Researcher: The target is a heme-binding protein from Chloroflexota.

Target sequence: MATLTLAEAETILAAAKAKVFEMGAKMSVSVVDPRGDLIGMFRTDGAPWRTPAISRAKAVSSACFGRPSGELTDNAMSPVFRGMMAMEGGHMIPGQGALPVYRDGELVGAVGGSGGTAQQDEDSAQAGIDAVGLKTSA

Starting minibinder sequence: SSREEIRRQIEFLKEAFKREASLSKEDLKFLISYARAVLRRQGADDLEPINAEKMDAEELKELLRKLIEEAEANQ

Here is the predicted structure of the unmutated complex.
């Protein structure tokens, strides 16, 4: 099954950006493949300096676990989860704002936002995924 | 991920699995997801869907063991 292409990531980012502007937020949004490797991102003017890294790290969490990153928050304190975060070197962070991307039941990547409220971050990811006609669950 | 990063991730999984008797079902589900992520980083693109919610702890442990063995074999 093919992962998200650059063309799909560009469509995702364009729609996510439109949603970010609609909400009046200053954010970064990242798109990763199923391995957690970055395909593309944007940072709006004025988005805080940490938002690119955090948007990517939340997307990596969603790609790794195939679930919205917000669902991981209650488990972030477990020794196992902390160990996995350590192995990822700070590039995997729980917390609402990212969603996995599925094509025909297969994980093909993830999208994550940072810089808005937790819900704004997730809504920007959802808008991007909707624009390519893909799902956020298997 | 570099080969060295993947090697460390596999060693982490192996160390975590040594303590399987003390792992909760939630811990096992996270480790299974992580092991599958490692396999994807090694080039797997056809991992079978799993329904971990319907599996008991012993089934989860056996699945995790097999995934770790597969990841080791791919090194």
């Amino acid at each position: 099954m093919a992962t998200l292409t650059l063309a799909e990531a560009e469509t995702i980012l364009a729609a996510a950006k439109a949603k970010v502007f609609e909400m009046g937020a200053k954010m970064s949004v990242s798109v990763v493949d199923p391995r957690g490797d970055l395909i593309g991102m944007f940072r709006t003017d004025g988005a805080p300096w940490r938002t690119p890294a955090i948007s990517r790290a939340k997307a990596v969490s969603s790609a790794c676990f195939g679930r919205p990153s917000g669902e991981l928050t209650d488990n972030a304190m477990s020794p196992v989860f902390r160990g996995m975060m350590a192995m990822e070197g700070g590039h995997m962070i729980p917390g609402q704002g990212a969603l996995p991307v599925y094509r025909d039941g297969e994980l093909v990547g993830a999208v994550g936002g940072s810089g808005g409220t937790a819900q704004q971050d997730e809504d920007s990811a959802q808008a991007g995924i909707d624009a390519v006609g893909l799902k956020t669950s298997a | 991920s570099s080969r060295e990063e993947i090697r460390r991730q596999i060693e982490f999984l192996k160390e975590a699995f040594k303590r399987e008797a003390s792992l909760s079902k939630e811990d096992l589900k996270f480790l299974i997801s992580y092991a599958r992520a490692v396999l994807r980083r090694q080039g797997a693109d056809d991992l079978e869907p799993i329904n971990a919610e319907k599996m008991d702890a012993e089934e989860l442990k056996e699945l995790l063991r097999k995934l770790i063995e597969e990841a080791e074999a791919n090194q």

Modeller: All structures and outcomes here are computed predictions, with no experimental confirmation.

Researcher: What does S1F do at the binder's N-terminus?

Modeller: It ranks far worse than the starting sequence. Ser1 has no stable contact with the target, and Phe1 only grazes target Arg35, Asp37 and Glu88. Such faint contacts do not explain so large a drop.

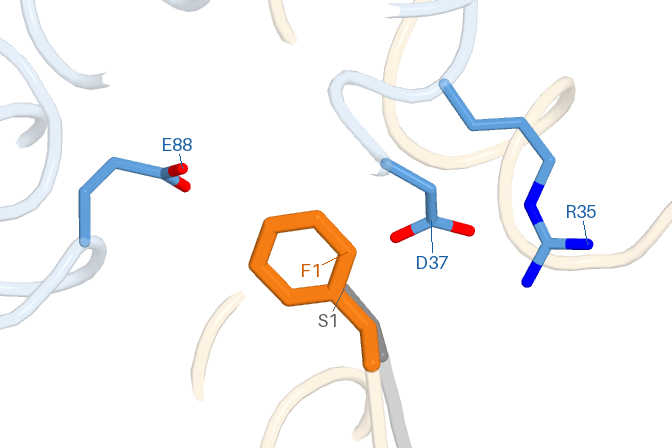
S1F is shown with target Arg35, Asp37 and Glu88, with the old side chain gray, the new one orange and target residues blue. The close-ups each come from a single predicted structure, whose polar contacts are dashed; only those that persist from model to model count as bonds in the text.

Researcher: And R41Q, in the binder's second helix?

Modeller: That is predicted to diminish binding sharply. Arg41 lies against target Arg35, hydrogen bonds to its backbone and forms a salt bridge with target Glu88. The mutant cannot be placed reliably on the target. Glutamine is shorter and neutral, so reach, charge or both probably matter.

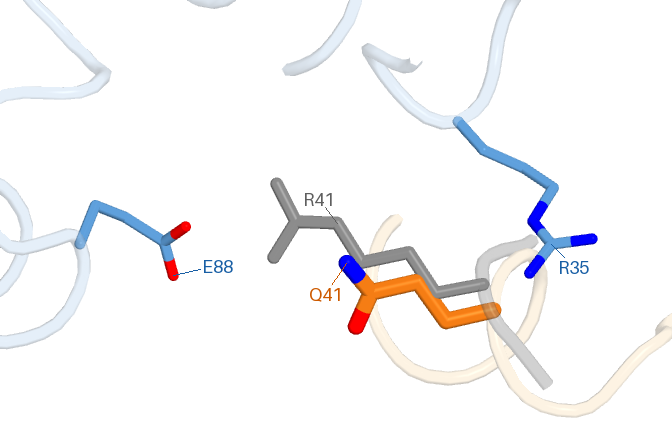
R41Q is shown with target Arg35 and Glu88.

Researcher: What about F30Y, in the same helix?

Modeller: The ranking hardly moves, so the parent sequence stays. Both rings sit against target Phe65, Leu72, Asn75, Phe81 and Met84. The tyrosine hydroxyl adds a hydrogen bond to Asn75, with no evident benefit.

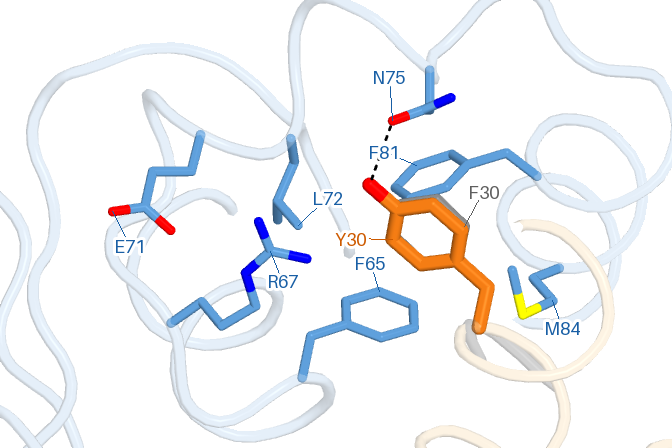
F30Y is shown with target residues including Phe65, Leu72, Asn75, Phe81 and Met84.

Researcher: How does F12W/R41T fare?

Modeller: It ranks much worse. In the parent sequence, Phe12 on the first helix rests on target Gly83, Met84 and Met87, while Arg41 links target Arg35 and Glu88. The mutant has no dependable docked position. Losing arginine could be enough, as R41Q suggests, so the bulkier tryptophan cannot be judged separately.

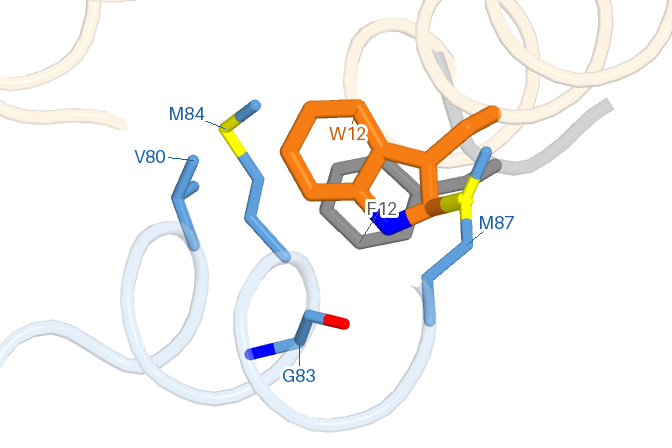
F12W is shown with target Val80, Gly83, Met84 and Met87.

Researcher: What happens with A37D, in the second helix?

Modeller: Predicted binding is greatly diminished. Binder Ala37 touches target Cys64, and with aspartate the binder's placement becomes uncertain. A carboxylate may be costly to strip of water beside that largely nonpolar side chain.

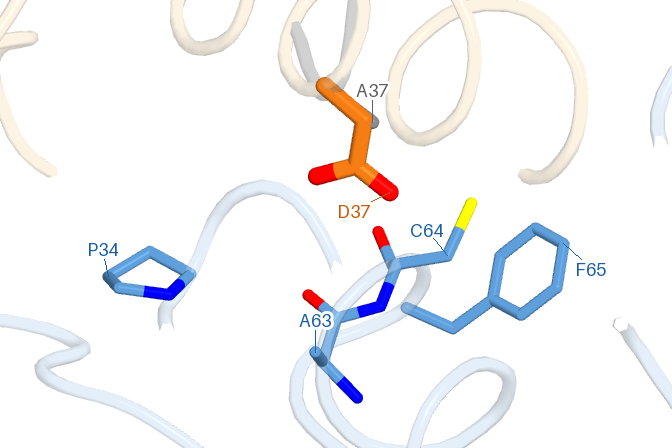
A37D is laid onto the parent sequence's pose, beside target Pro34, Ala63, Cys64 and Phe65.

Researcher: And Y34I, a turn earlier?

Modeller: This mutant also ranks far worse. Binder Tyr34 fits against target Cys64, Met84 and Glu88 and hydrogen bonds to that glutamate. No convincing complex emerges with isoleucine, plausibly because it lacks both the ring's reach and the hydroxyl.

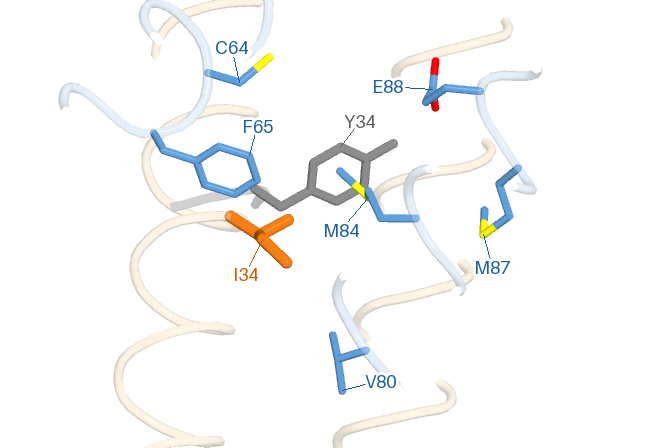
Y34I is shown with target residues including Cys64, Met84 and Glu88.

Researcher: R40E reverses a charge on the second helix. What follows?

Modeller: It is predicted to diminish binding. Arg40 leans on target Pro34, whereas Glu40 just brushes target Arg35. Binder Tyr34 and Ala37 also lose contact with target Cys64, and binder Arg41 loses its hydrogen bond to the Arg35 backbone, suggesting that this whole stretch loosens.

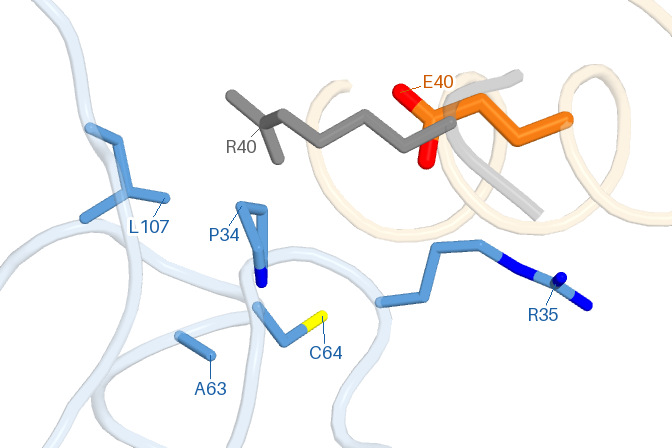
R40E is shown with target Pro34, Arg35, Ala63, Cys64 and Leu107.

Researcher: What about D27P, early in that helix?

Modeller: It ranks worse. Asp27 rests against target Val80, which proline scarcely reaches. Proline also restricts the backbone and lacks an amide hydrogen, so it may alter how the helix begins.

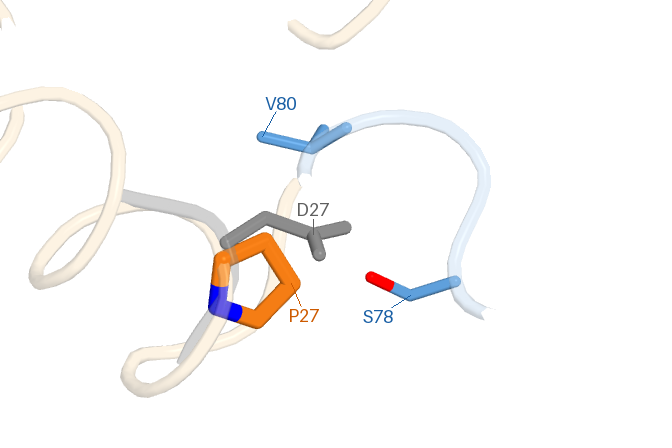
D27P is shown with target Ser78 and Val80.

Researcher: How does the loop edit D45V do?

Modeller: It comes out about level and is not kept. Asp45 only skims target Met1, and Val45 has no persistent partner. Binder Asp46 now meets target Glu106, but any benefit from that contact may be offset by their like charges.

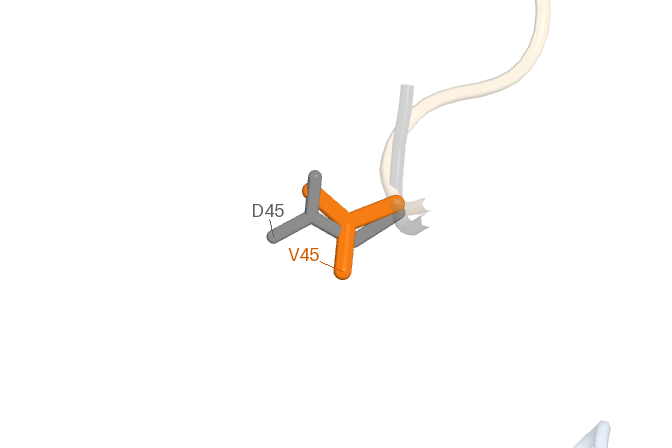
D45V is shown with no target residue close enough to draw.

Researcher: What is the result of F30D/E53Q?

Modeller: The pair is predicted to boost binding, and this mutant becomes the parent sequence. Binder position 30 trades broad aromatic packing, including on target Phe65, Phe81 and Met84, for a hydrogen bond to target Asn75. Binder loop position 53 has no lasting contact before or after.

That makes Asp30 the likelier contributor, though the edits are not separated. Tyr30 also bonds to Asn75 without improving the ranking, so that bond alone is an incomplete explanation.

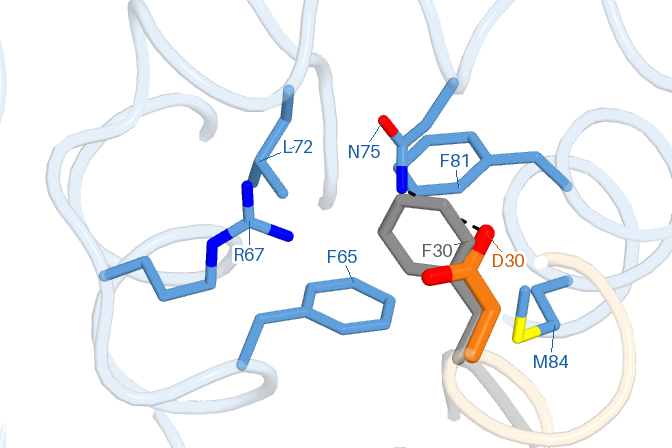
F30D is shown with target Phe65, Arg67, Leu72, Asn75, Phe81 and Met84.

Researcher: On that new parent sequence, what does S33V do?

Modeller: It ranks far worse. Ser33, in the middle of the second helix, lies against target Phe65, and valine does too, so the contacts leave the drop unexplained. Branching next to the backbone might fit poorly here.

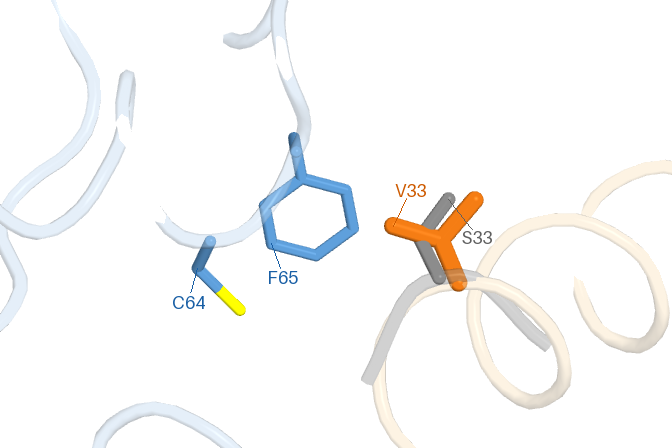
S33V is shown with target Cys64 and Phe65.

Researcher: And Q9R/Y34R?

Modeller: Together they are expected to diminish binding severely. Gln9, on the first helix, and Tyr34 both hydrogen bond to target Glu88. Although arginines could in principle pair with that acid, the mutant finds no trustworthy orientation. Losing the tyrosine is a plausible cause, given Y34I, but neither edit is isolated.

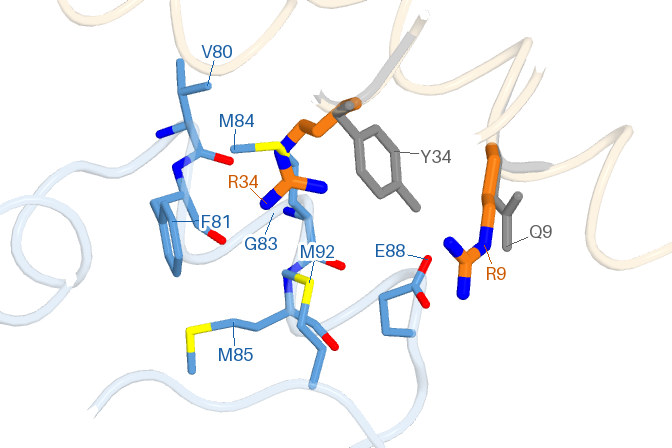
Q9R/Y34R is laid onto the parent sequence's pose, with target residues including Phe81, Met84 and Glu88.

Researcher: Back at binder position 30, what about D30T?

Modeller: The ranking is much worse. Threonine contacts target Phe65, Val80 and Phe81 but does not keep aspartate's hydrogen bond to target Asn75. Binder Tyr34 also loses its contact with target Cys64. Being small and polar is apparently not sufficient here.

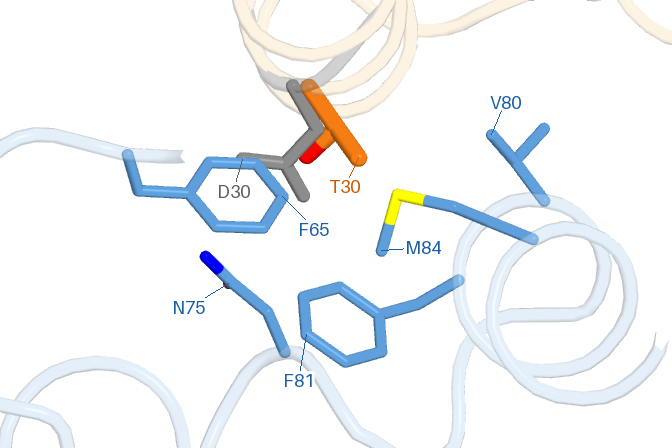
D30T is shown with target Phe65, Asn75, Val80, Phe81 and Met84.

Researcher: And D30V?

Modeller: Valine ranks worse than the parent sequence. It sits against target Phe65 and Met84 and gives up the bond to target Asn75. Binder Glu26 picks up a hydrogen bond to Asn75 and a salt bridge with target Arg67, seemingly without making up the difference. Both branched replacements point to aspartate suiting this spot better.

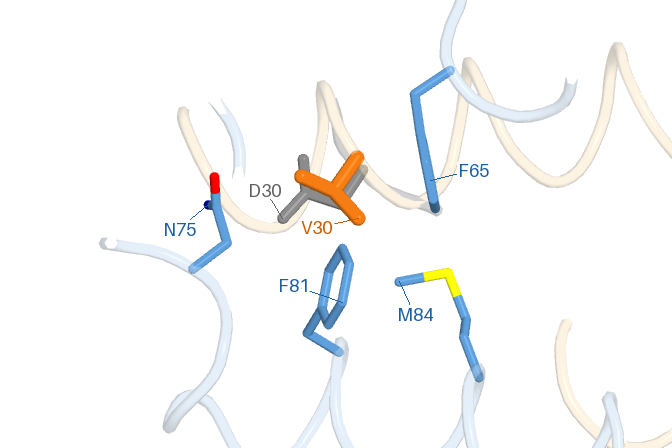
D30V is shown with target Phe65, Asn75, Phe81 and Met84.

Researcher: What does Q9K do in the first helix?

Modeller: It ranks better and is carried into the parent sequence. Glutamine's hydrogen bond to target Glu88 becomes a lysine salt bridge, a plausible source of the gain.

Other contacts shift too. Binder Glu26 engages target Arg67 and Asn75, and binder Asp30 meets target Phe81. Meanwhile, binder Tyr34 loses target Cys64, and binder Arg41 loses its own bridge to Glu88, so the result may reflect a wider adjustment.

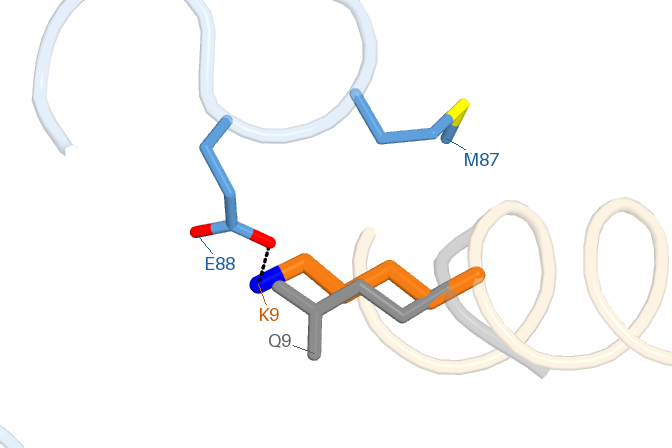
Q9K is shown with target Met87 and Glu88.

Researcher: How does S33T compare with that parent sequence?

Modeller: It is predicted to diminish binding. Threonine keeps serine's contact with target Phe65 and adds target Cys64. However, binder Glu26 loses target Arg67 and Asn75, and binder Asp30 loses target Phe81. Threonine is branched like valine, so both results suggest limited room at this position, even when the hydroxyl is retained.

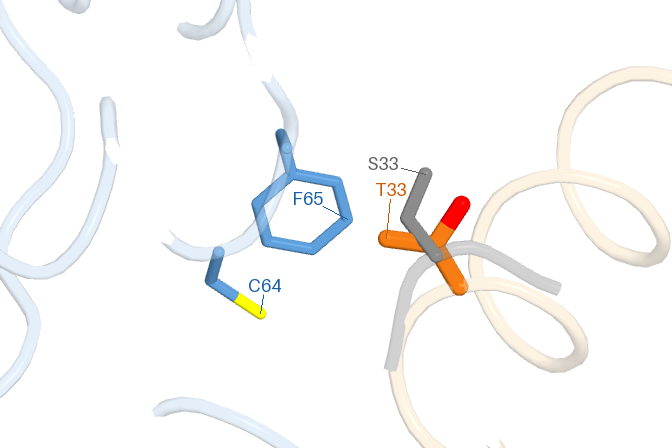
S33T is shown with target Cys64 and Phe65.

Researcher: What about D27K?

Modeller: That mutant ranks far worse. In the current parent sequence, Asp27 hydrogen bonds to target Ser78 and rests on target Val80. Lysine makes only glancing contact with Ser78, and the bridge from binder Glu26 to target Arg67 disappears. Taken with D27P, this suggests a preference for a short hydrogen bond acceptor.

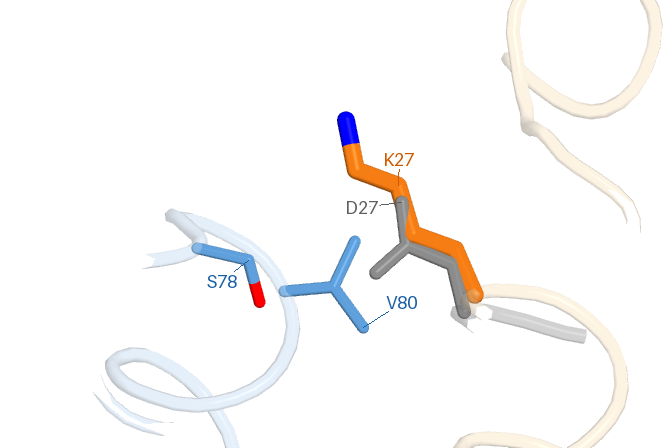
D27K is shown with target Ser78 and Val80.

Researcher: And A37F?

Modeller: This edit is predicted to boost binding and is kept. Binder Ala37 by now hardly reaches target Cys64, whereas phenylalanine spreads across target Arg35, Gly36 and Cys64. Binder Arg40 gains hydrogen bonds to the backbones of target Pro34 and Ala63, and binder Lys9 settles against target Met87.

In exchange, binder Glu26 loses target Arg67 and Asn75, and binder Arg41 loses a salt bridge with target Asp37. The ring seems to fill space that alanine leaves open, so the trouble with A37D is more likely charge than size.

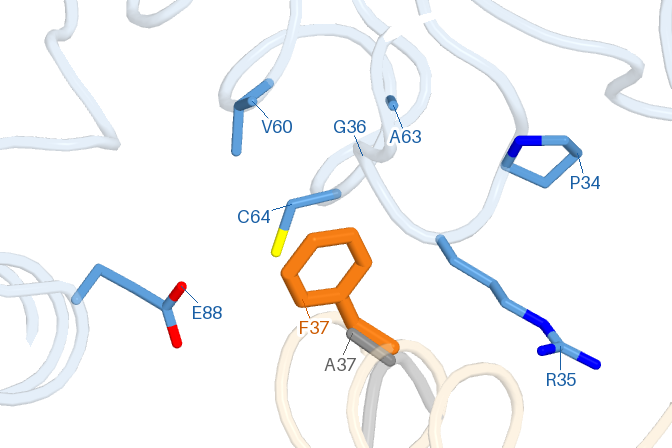
A37F is shown with target residues including Pro34, Arg35, Gly36, Ala63 and Cys64.

Researcher: Which design is best overall?

Modeller: The one carrying Q9K/F30D/A37F/E53Q. It ranks far better than the starting sequence, and its interface is predicted with confidence.

Final sequence: SSREEIRRKIEFLKEAFKREASLSKEDLKDLISYARFVLRRQGADDLEPINAQKMDAEELKELLRKLIEEAEANQ

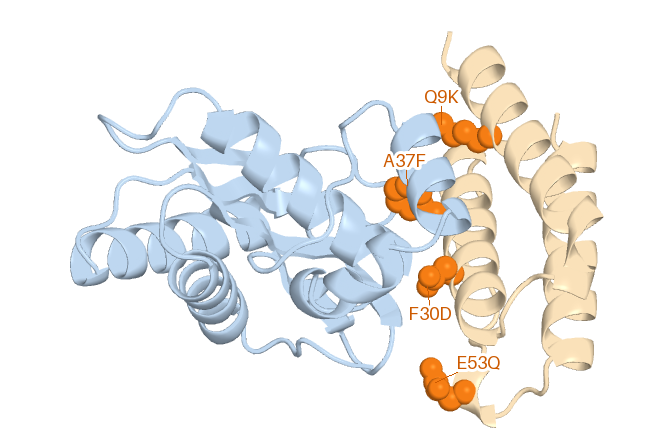
The whole final complex is shown with the target pale blue, the binder pale orange and side chains that differ from the start as orange spheres.

Researcher: So what does this target want from a binder?

Modeller: The predictions favor nonpolar packing bordered by well-placed polar groups, mostly along the binder's second helix. At binder position 34, they favor a tyrosine that lies on target Met84 and hydrogen bonds to target Glu88. At 37, they favor a phenylalanine covering target Arg35, Gly36 and Cys64. Binder Arg40 and Arg41 supply long, positive side chains that bond to the target backbone around Pro34 and Arg35. In the final complex Arg41 again pairs with Glu88, and binder Asp45 pairs with Arg35.

Earlier in that helix, short side chains are preferred: binder Asp27 for target Ser78, Asp30 for target Asn75 and Ser33 against target Phe65. On the first helix, Lys9 suits target Glu88. Binder Phe12 covers target Gly83, Met84 and Met87, and binder Leu31 meets target Val80, although no mutant isolates either contribution.

The predictions disfavor replacing binder Tyr34 or those arginines with the residues tried, and they count against valine or threonine at 30 or 33, proline or lysine at 27, aspartate at 37 and phenylalanine at 1. Extra hydrophobic bulk is favored only where the target appears to have room for it, as at binder position 37.